# Mutating an antibody against a gamma-glutamylcyclotransferase AIG2-like protein

Our target was the gamma-glutamylcyclotransferase AIG2-like domain-containing protein from Opitutae.

Target sequence: MSVSRSQYLFAYGTLRTEEIESGLHGPKRLSTSAAKAPGRLYILKEGYPILLIEPGNHIATASHKWESDWEKACAKLAAGAFRFTSQPSIEGELIEIPWERGVFDRPDSWEGFSIGSNSVYQRMAVPVLRADGVILPAWAYGCTKIPDLAIPFDGNRWIRPEGL

Starting antibody Fv, with heavy (HC) and light (LC) chains each numbered sequentially: VH: QVQLVQSGAEVKKPGASVKVSCKASGYTFTIFFMHWVRQAPGQGLEWMGWIDSDDGETNYAQKFQGRVTMTRDTSISTAYMELSRLRSDDTAVYYCARLTGFADKSTINLDDYWGQGTLVTVSS VL: DIQMTQSPSSLSASVGDRVTITCRASQSIYGFFNWYQQKPGKAPKLLIYAISNLQSGVPSRFSGSGSGTDFTLTISSLQPEDFATYYCQQGFDGVWTFGQGTKVEIK

Structure prediction before any mutation:
Amino acid sequence: MSVSRSQYLFAYGTLRTEEIESGLHGPKRLSTSAAKAPGRLYILKEGYPILLIEPGNHIATASHKWESDWEKACAKLAAGAFRFTSQPSIEGELIEIPWERGVFDRPDSWEGFSIGSNSVYQRMAVPVLRADGVILPAWAYGCTKIPDLAIPFDGNRWIRPEGL
Amino acid sequence: QVQLVQSGAEVKKPGASVKVSCKASGYTFTIFFMHWVRQAPGQGLEWMGWIDSDDGETNYAQKFQGRVTMTRDTSISTAYMELSRLRSDDTAVYYCARLTGFADKSTINLDDYWGQGTLVTVSS
Amino acid sequence: DIQMTQSPSSLSASVGDRVTITCRASQSIYGFFNWYQQKPGKAPKLLIYAISNLQSGVPSRFSGSGSGTDFTLTISSLQPEDFATYYCQQGFDGVWTFGQGTKVEIK
Repeated sequence: MSVSRSQYLFAYGTLRTEEIESGLHGPKRLSTSAAKAPGRLYILKEGYPILLIEPGNHIATASHKWESDWEKACAKLAAGAFRFTSQPSIEGELIEIPWERGVFDRPDSWEGFSIGSNSVYQRMAVPVLRADGVILPAWAYGCTKIPDLAIPFDGNRWIRPEGL
Repeated sequence: QVQLVQSGAEVKKPGASVKVSCKASGYTFTIFFMHWVRQAPGQGLEWMGWIDSDDGETNYAQKFQGRVTMTRDTSISTAYMELSRLRSDDTAVYYCARLTGFADKSTINLDDYWGQGTLVTVSS
Repeated sequence: DIQMTQSPSSLSASVGDRVTITCRASQSIYGFFNWYQQKPGKAPKLLIYAISNLQSGVPSRFSGSGSGTDFTLTISSLQPEDFATYYCQQGFDGVWTFGQGTKVEIK
């Protein structure tokens, strides 16, 4: 049986369905599920959240070879080459997106990410626990090193601050 | 077409080491992991470990920790498994395999590929 | 390492029989669970991946089910070519484990 190809984005901040930015800057979405990611949230001085990704959970890096990037993430997941050192707790959405070139152009631009840049947000693949208990690879905009002046977020779900 | 071609059969004495090679073709070697699985005569499958062909990261079954070393040479798309301090119960067919089963039915399923197997006989 | 307990270790059956093989993991492994078929002198063949998905070319008489720690392979009507050894396999947490195997023999 042939199955249509998809890939996934984990959205924990402004790209969640409830946020206005999802319609303006988000990718085309085929479906959305509640999900949790491992890691920790920090708040940037502007009030936006960033996910700190542990090295063992950085299962792929976005590059110009977008098909190979996703295949690598899937291979790492299938081998079990990731680390749930604690229960995934960061709340967000797993967004199913089409298997197409350029599907990340809008959200990349919104997050200030380009391939090879030193941007605060980097697009990296991570393991994500979907609400039905299935672990999937998903792209996420996060970091591997705490950004300057970022402060820890006390909680598992980002709440948009007043006036943002 | 994906192929995994292993080195030939070996006969070894107890205490020796064996190094089995597995040359891959037909796919981008560095995207996938290489697994090593052995099977003693009349026995079940025994997973030995994997290597990430990209960065060389390995993970071994506890039983083989300290005796097995898995390596690769990306310039010739070849993976290696070396088992040291051989004993008679290491007599088995050793397979390399590219194994890609996914945890989720909605993602792309890539086929598994197995090498032809390498018989290693350990006898005094 | 996560233990995989497969049952039964062998069974005898006739063509047309419904055959059920079970496998239990020592902890939750989510969907990192596969079934393999192996015939004598051959490398193993992936039969079912991610609990219940048939690999390409696998007949619909094979099915897989389960969740968490308990998994089942079912052959709804056994055929002559199905006499083989079947292995469950888990790949969660980066250390893979095969079950002990179930040999399905002609009665």

Every structure and binding outcome we discuss here was predicted by computer rather than measured.

## LC Tyr30Arg and LC Phe92Pro

The first variant, LC Tyr30Arg with LC Phe92Pro, gave a large predicted loss against the starting design. The tyrosine had rested against target Leu129 and Ile135, and the phenylalanine against target Phe82. Afterwards, the antibody could not be placed reliably. Taking aromatic rings away from this hydrophobic surface was probably costly, though we cannot divide the blame between the mutations.

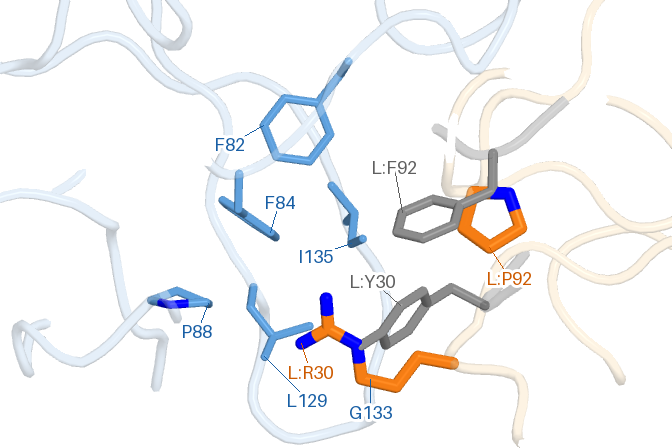
LC Tyr30Arg and LC Phe92Pro near target Phe82, Leu129 and Ile135, with old side chains gray, new ones orange and target residues blue. Throughout, dashed lines are the polar contacts of just the one model drawn; the discussion ignores those that don't recur across predictions.

## HC Ile108Glu and LC Trp96His

For HC Ile108Glu with LC Trp96His, the predicted effect was strongly negative. The isoleucine had no consistent partner, whereas the tryptophan had touched target Ala79 and hydrogen-bonded to its backbone. No dependable complex emerged, so the new charge, the smaller ring or both could have been responsible.

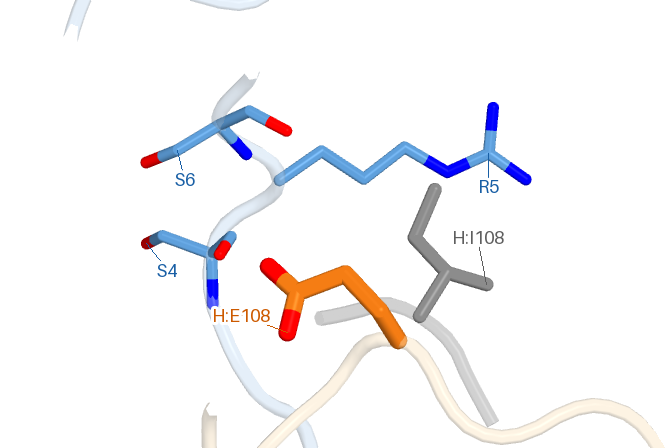
HC Ile108Glu, overlaid on the earlier complex, near target Ser4, Arg5 and Ser6.

## LC Gly94Trp and LC Trp96Ile

Next came LC Gly94Trp and LC Trp96Ile, and with them a large predicted loss. The glycine had shared a backbone hydrogen bond with target Gly80, beside the bond from LC Trp96 to target Ala79. The variant's position was uncertain. Bulk may have obstructed that close backbone approach, and an isoleucine side chain cannot donate a hydrogen bond.

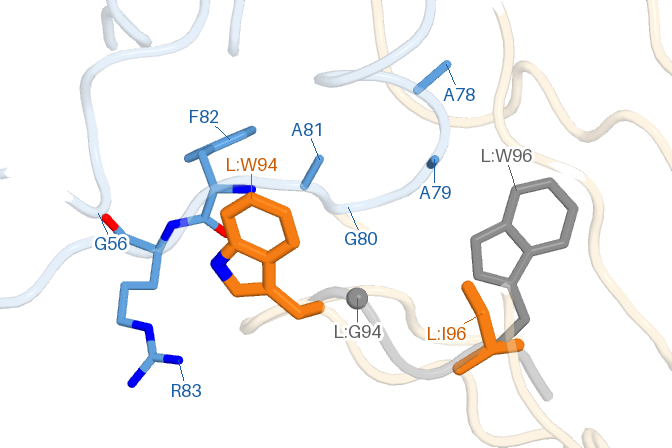
LC Gly94Trp and LC Trp96Ile with target Ala79, Gly80 and Phe82.

## LC Gly91Ile and LC Asp93Tyr

Combining LC Gly91Ile with LC Asp93Tyr had a negative predicted effect. Both original residues had only grazed the region around target Gly80. Now the antibody sat differently: the isoleucine met target Ser114, with a backbone hydrogen bond, while the tyrosine brushed residues including target His64 and Trp66. Notice that new contacts in another orientation did not mean a better design.

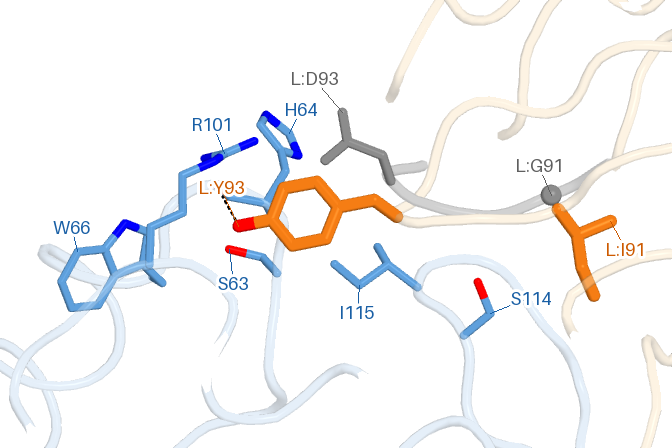
LC Gly91Ile and LC Asp93Tyr, with the old binder overlaid, near target His64, Trp66 and Ser114.

## HC Phe33Trp and LC Gly94Met

HC Phe33Trp and LC Gly94Met together produced a steep predicted loss. The phenylalanine had nestled against target Ala75, Lys76, Ala79 and Ala81, where a helix ends, and the glycine had bonded to target Gly80. Both mutations added volume, so crowding is plausible, but there was no trustworthy arrangement in which to check.

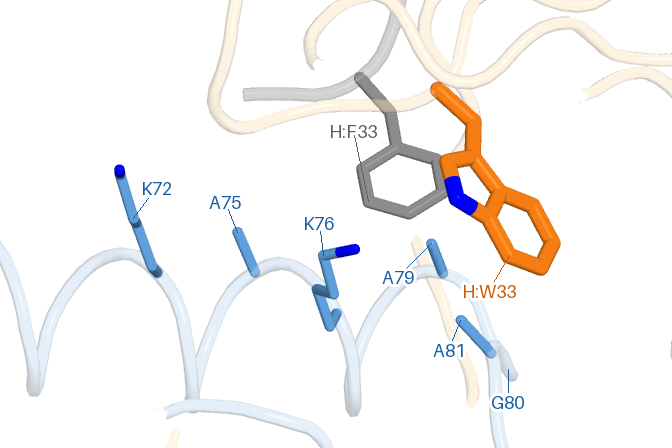
HC Phe33Trp beside target Ala75, Lys76, Ala79 and Ala81.

## HC Leu99Trp and HC Ile108Gly

With HC Leu99Trp and HC Ile108Gly, the predicted effect was sharply negative. Neither original residue had touched the target consistently, yet the variant found no convincing placement. Contacts do not explain this result. Perhaps added bulk or flexibility disturbed the third HC binding loop.

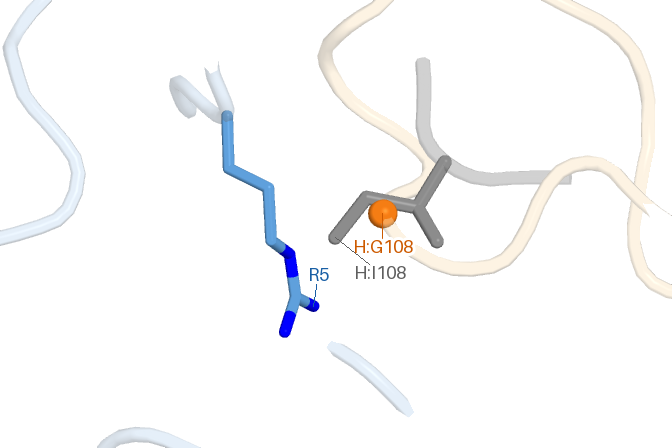
HC Ile108Gly with target Arg5.

## HC Phe33Tyr and HC Gly101Asn

Pairing HC Phe33Tyr with HC Gly101Asn led to a large predicted loss. The phenylalanine had covered the alanine-rich end of the target helix, and the glycine had skimmed target Ala78. The new geometry was unresolved. A hydroxyl or an amide may have fitted poorly against such a compact, largely nonpolar surface.

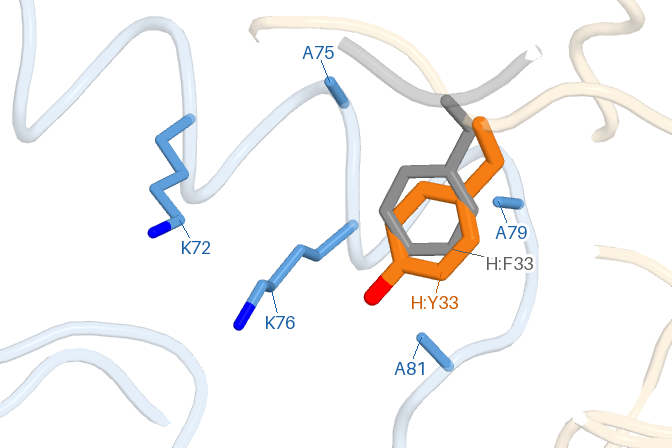
HC Phe33Tyr near target Lys72, Ala75, Lys76 and Ala79.

## LC Gly91Arg and LC Gly94Arg

The variant carrying LC Gly91Arg and LC Gly94Arg suffered a major predicted loss. LC Gly91 had lain lightly against target Ala78, Ala79 and Gly80, near the backbone bond made by LC Gly94. No reliable binding mode remained. Long, charged side chains probably had little room here, and those target residues offered no countercharge.

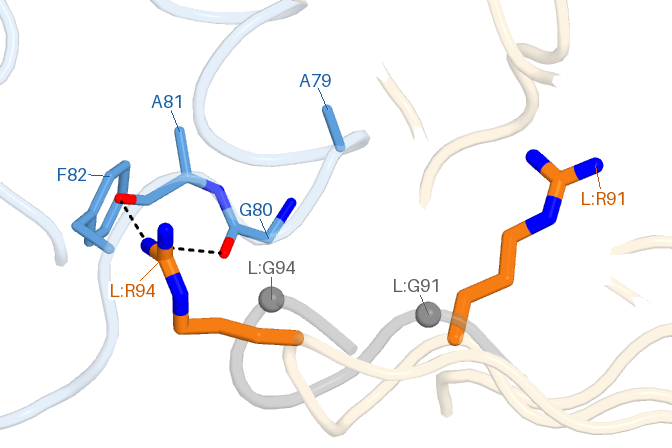
LC Gly91Arg and LC Gly94Arg alongside target Ala79 through Phe82.

## HC Asp54Gly and HC Phe102Arg

The predicted effect of HC Asp54Gly with HC Phe102Arg was strongly negative. The aspartate had only just reached target Lys72, while the phenylalanine had leaned on target Cys74 and Ala78. The new contacts could not be established. Trading a hydrophobic ring for a charge is a plausible cause, although the glycine may have contributed.

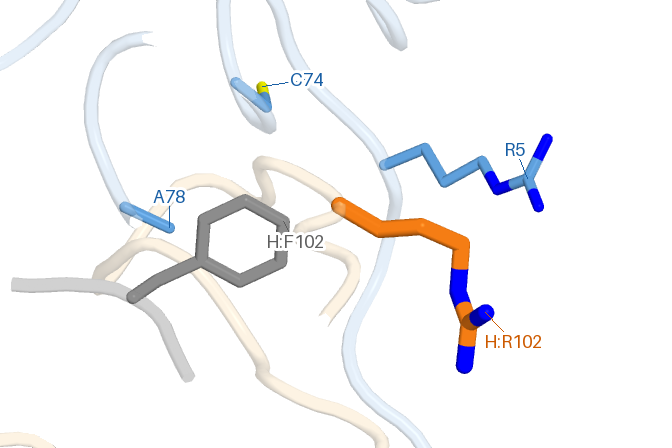
HC Phe102Arg, overlaid on the earlier complex, with target Arg5, Cys74 and Ala78.

## HC Glu57Asp and LC Asp93Ser

HC Glu57Asp plus LC Asp93Ser brought a predicted loss. Before, HC Glu57 had no regular partner and LC Asp93 had grazed target Gly80. Afterwards the antibody docked differently, with HC Asp57 brushing target His64 and LC Ser93 brushing target Ser114. Such faint contacts leave the move unexplained.

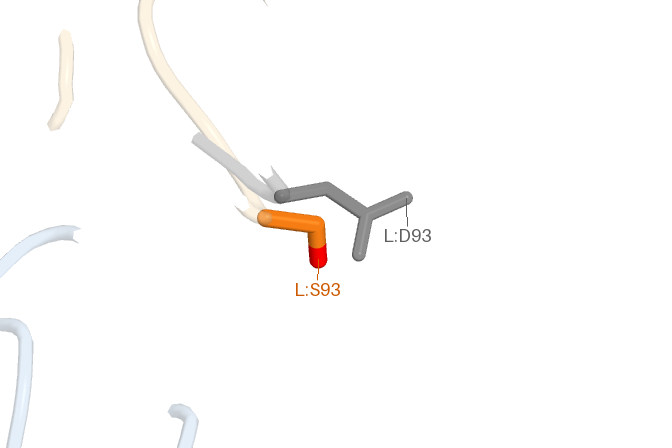
LC Asp93Ser, with the old binder overlaid and no target residue near enough to draw.

## HC Asp104Ser and LC Gly94Leu

When HC Asp104Ser was combined with LC Gly94Leu, the predicted loss was large. The aspartate had formed a salt bridge with target Arg130 and touched target Leu136, and the variant could not be positioned with confidence. Serine cannot supply that charge, but the leucine might explain the result equally well, since every variant replacing LC Gly94 had fared badly.

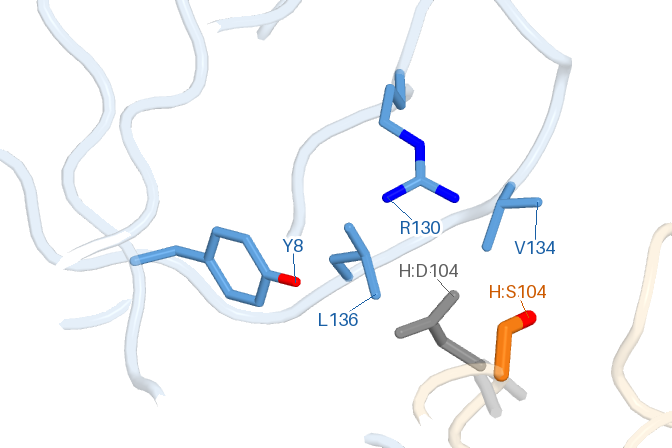
HC Asp104Ser, overlaid on the earlier complex, near target Tyr8, Arg130 and Leu136.

## HC Ile31Trp and HC Ile108Tyr

HC Ile31Trp and HC Ile108Tyr had a strongly negative predicted effect. HC Ile31 had lain along the target helix at Ser68, Glu71 and Lys72. In a changed orientation, the tryptophan met target Lys145 instead. The tyrosine, at a previously unengaged position, touched target Leu44, Val120 and Pro147 and hydrogen-bonded to the backbone of target Asp148. One or both rings may have suited the original site poorly.

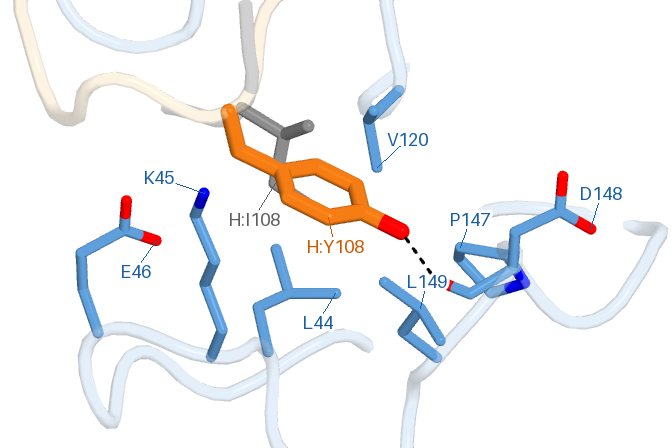
HC Ile108Tyr, with the old binder overlaid, among target Leu44, Val120, Pro147 and Asp148.

## LC Gly31Asn and LC Asp93Asn

Next came LC Gly31Asn and LC Asp93Asn, which gave a predicted gain. Where the glycine had made no lasting contact, LC Asn31 rested on target Val134 and hydrogen-bonded to the backbone of target Ile135. LC Asn93 grazed target Gly80, just as the aspartate had.

An amide is a natural partner for exposed strand backbone, so LC Asn31 seems the likelier contributor, but removing the charge at LC position 93 could also have helped. Both mutations were carried forward in the new running best.

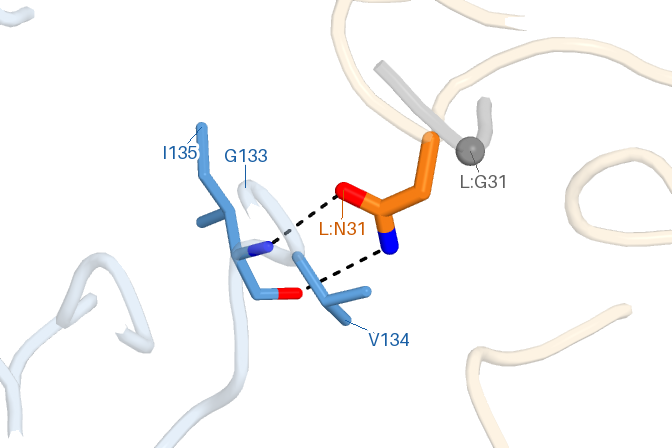
LC Gly31Asn beside target Gly133, Val134 and Ile135.

## LC Gly91Arg and LC Phe92Arg

Adding LC Gly91Arg and LC Phe92Arg to that running best caused a large predicted loss. LC Arg91 hydrogen-bonded to the backbone of target Ala78, where glycine had made only glancing contacts nearby. However, LC Arg92 gave up the contact with target Phe82, and HC Trp50 lost both its packing and its hydrogen bond at target Ala79. The new bond apparently could not offset a disturbance that reached the other chain.

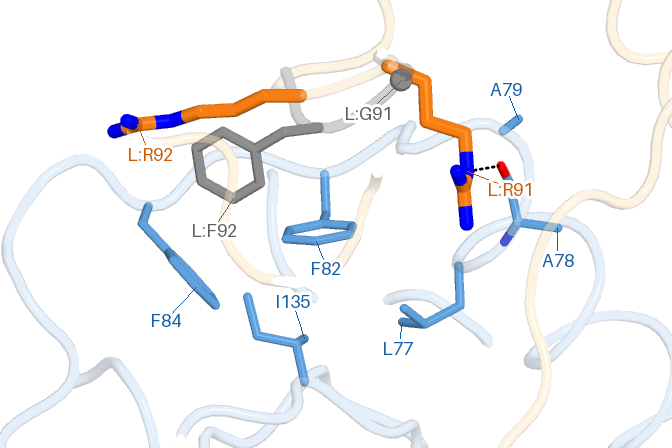
LC Gly91Arg and LC Phe92Arg with target Ala78, Ala79 and Phe82.

## LC Tyr30Phe and LC Phe92Leu

For LC Tyr30Phe with LC Phe92Leu, the predicted effect was heavily negative. LC Phe30 kept the tyrosine's contacts with target Leu129 and Ile135 and added target Phe84. But the leucine no longer held target Phe82, and HC Trp50 again lost its hydrogen bond to target Ala79. This echo of the previous variant suggests that LC position 92 needed the ring's shape as well as its hydrophobicity.

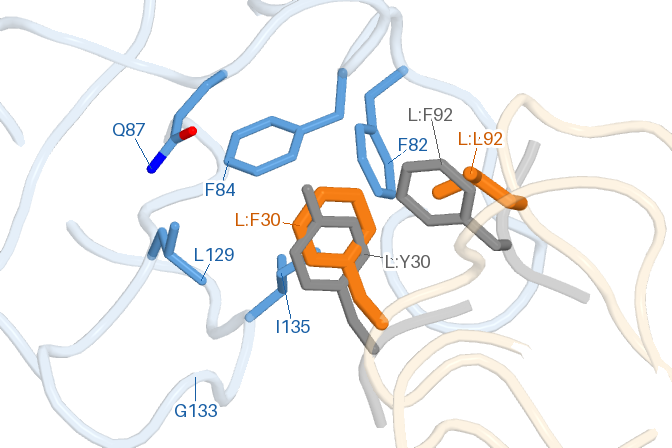
LC Tyr30Phe and LC Phe92Leu near target Phe82, Phe84, Leu129 and Ile135.

## HC Thr107Leu and LC Trp96His

HC Thr107Leu with LC Trp96His had a positive predicted effect, and both joined the running best. The threonine had only brushed target Tyr8 and Cys74, whereas leucine settled against that cysteine, a suitable partner for a nonpolar side chain. Histidine, which like tryptophan has a ring NH, preserved the packing and backbone hydrogen bond at target Ala79.

Recall that LC Trp96His had accompanied HC Ile108Glu in a large predicted loss. That now points toward the glutamate, although the running best had also changed in between.

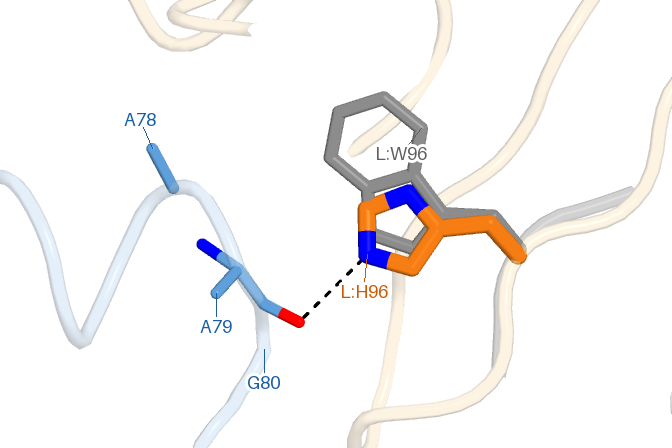
LC Trp96His beside target Ala78, Ala79 and Gly80.

## The mutations in combination

The overall best design carried HC Thr107Leu, LC Gly31Asn, LC Asp93Asn and LC Trp96His. It showed a large predicted gain over the start, with a confidently modelled interface.

Final sequence: VH: QVQLVQSGAEVKKPGASVKVSCKASGYTFTIFFMHWVRQAPGQGLEWMGWIDSDDGETNYAQKFQGRVTMTRDTSISTAYMELSRLRSDDTAVYYCARLTGFADKSLINLDDYWGQGTLVTVSS VL: DIQMTQSPSSLSASVGDRVTITCRASQSIYNFFNWYQQKPGKAPKLLIYAISNLQSGVPSRFSGSGSGTDFTLTISSLQPEDFATYYCQQGFNGVHTFGQGTKVEIK

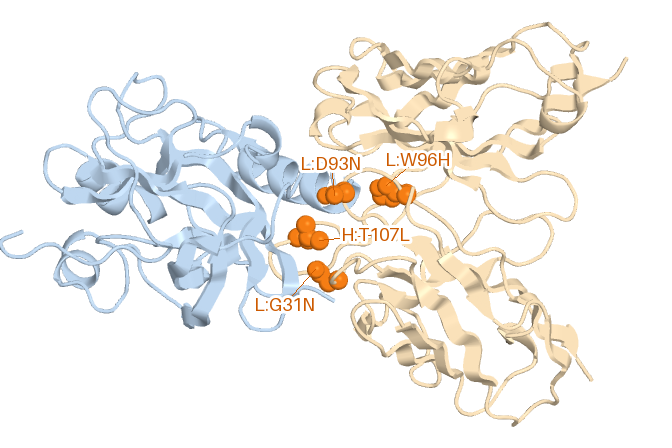
The whole final complex, with the target pale blue, the binder pale orange and the mutated side chains as orange spheres.

So what did this target want? The predictions favored aromatic side chains around the end of its helix and the following loop: HC Phe33 and HC Trp50 over target Ala79 and Ala81, HC Phe102 against target Leu77 and Ala78, and LC Phe32 and LC Phe92 against target Phe82. They also favored ring NH donors for the backbone of target Ala79, from HC Trp50 and either histidine or tryptophan at LC position 96, and glycine at LC position 94 to approach target Gly80.

Along the target's strands, the preferred design placed aromatic LC Tyr30 on target Leu129 and Ile135, and the amide of LC Asn31 by the latter's backbone. Aliphatic side chains filled out the interface, with HC Ile31 on the helix, HC Leu107 on target Cys74 and, in the final model, HC Ile108 on target Arg5 and Trp99. That model also paired HC Asp52 with target Lys72, while HC Asp104 hydrogen-bonded to target Tyr8 in place of its earlier salt bridge.

Because mutations came in pairs, advice on single positions remains an inference. Still, the predictions argued against enlarging LC Gly91, LC Gly94 or HC Phe33, removing the ring of LC Phe92, or putting charges in place of hydrophobic contacts. They favored modest additions that preserved the hold around target Ala79.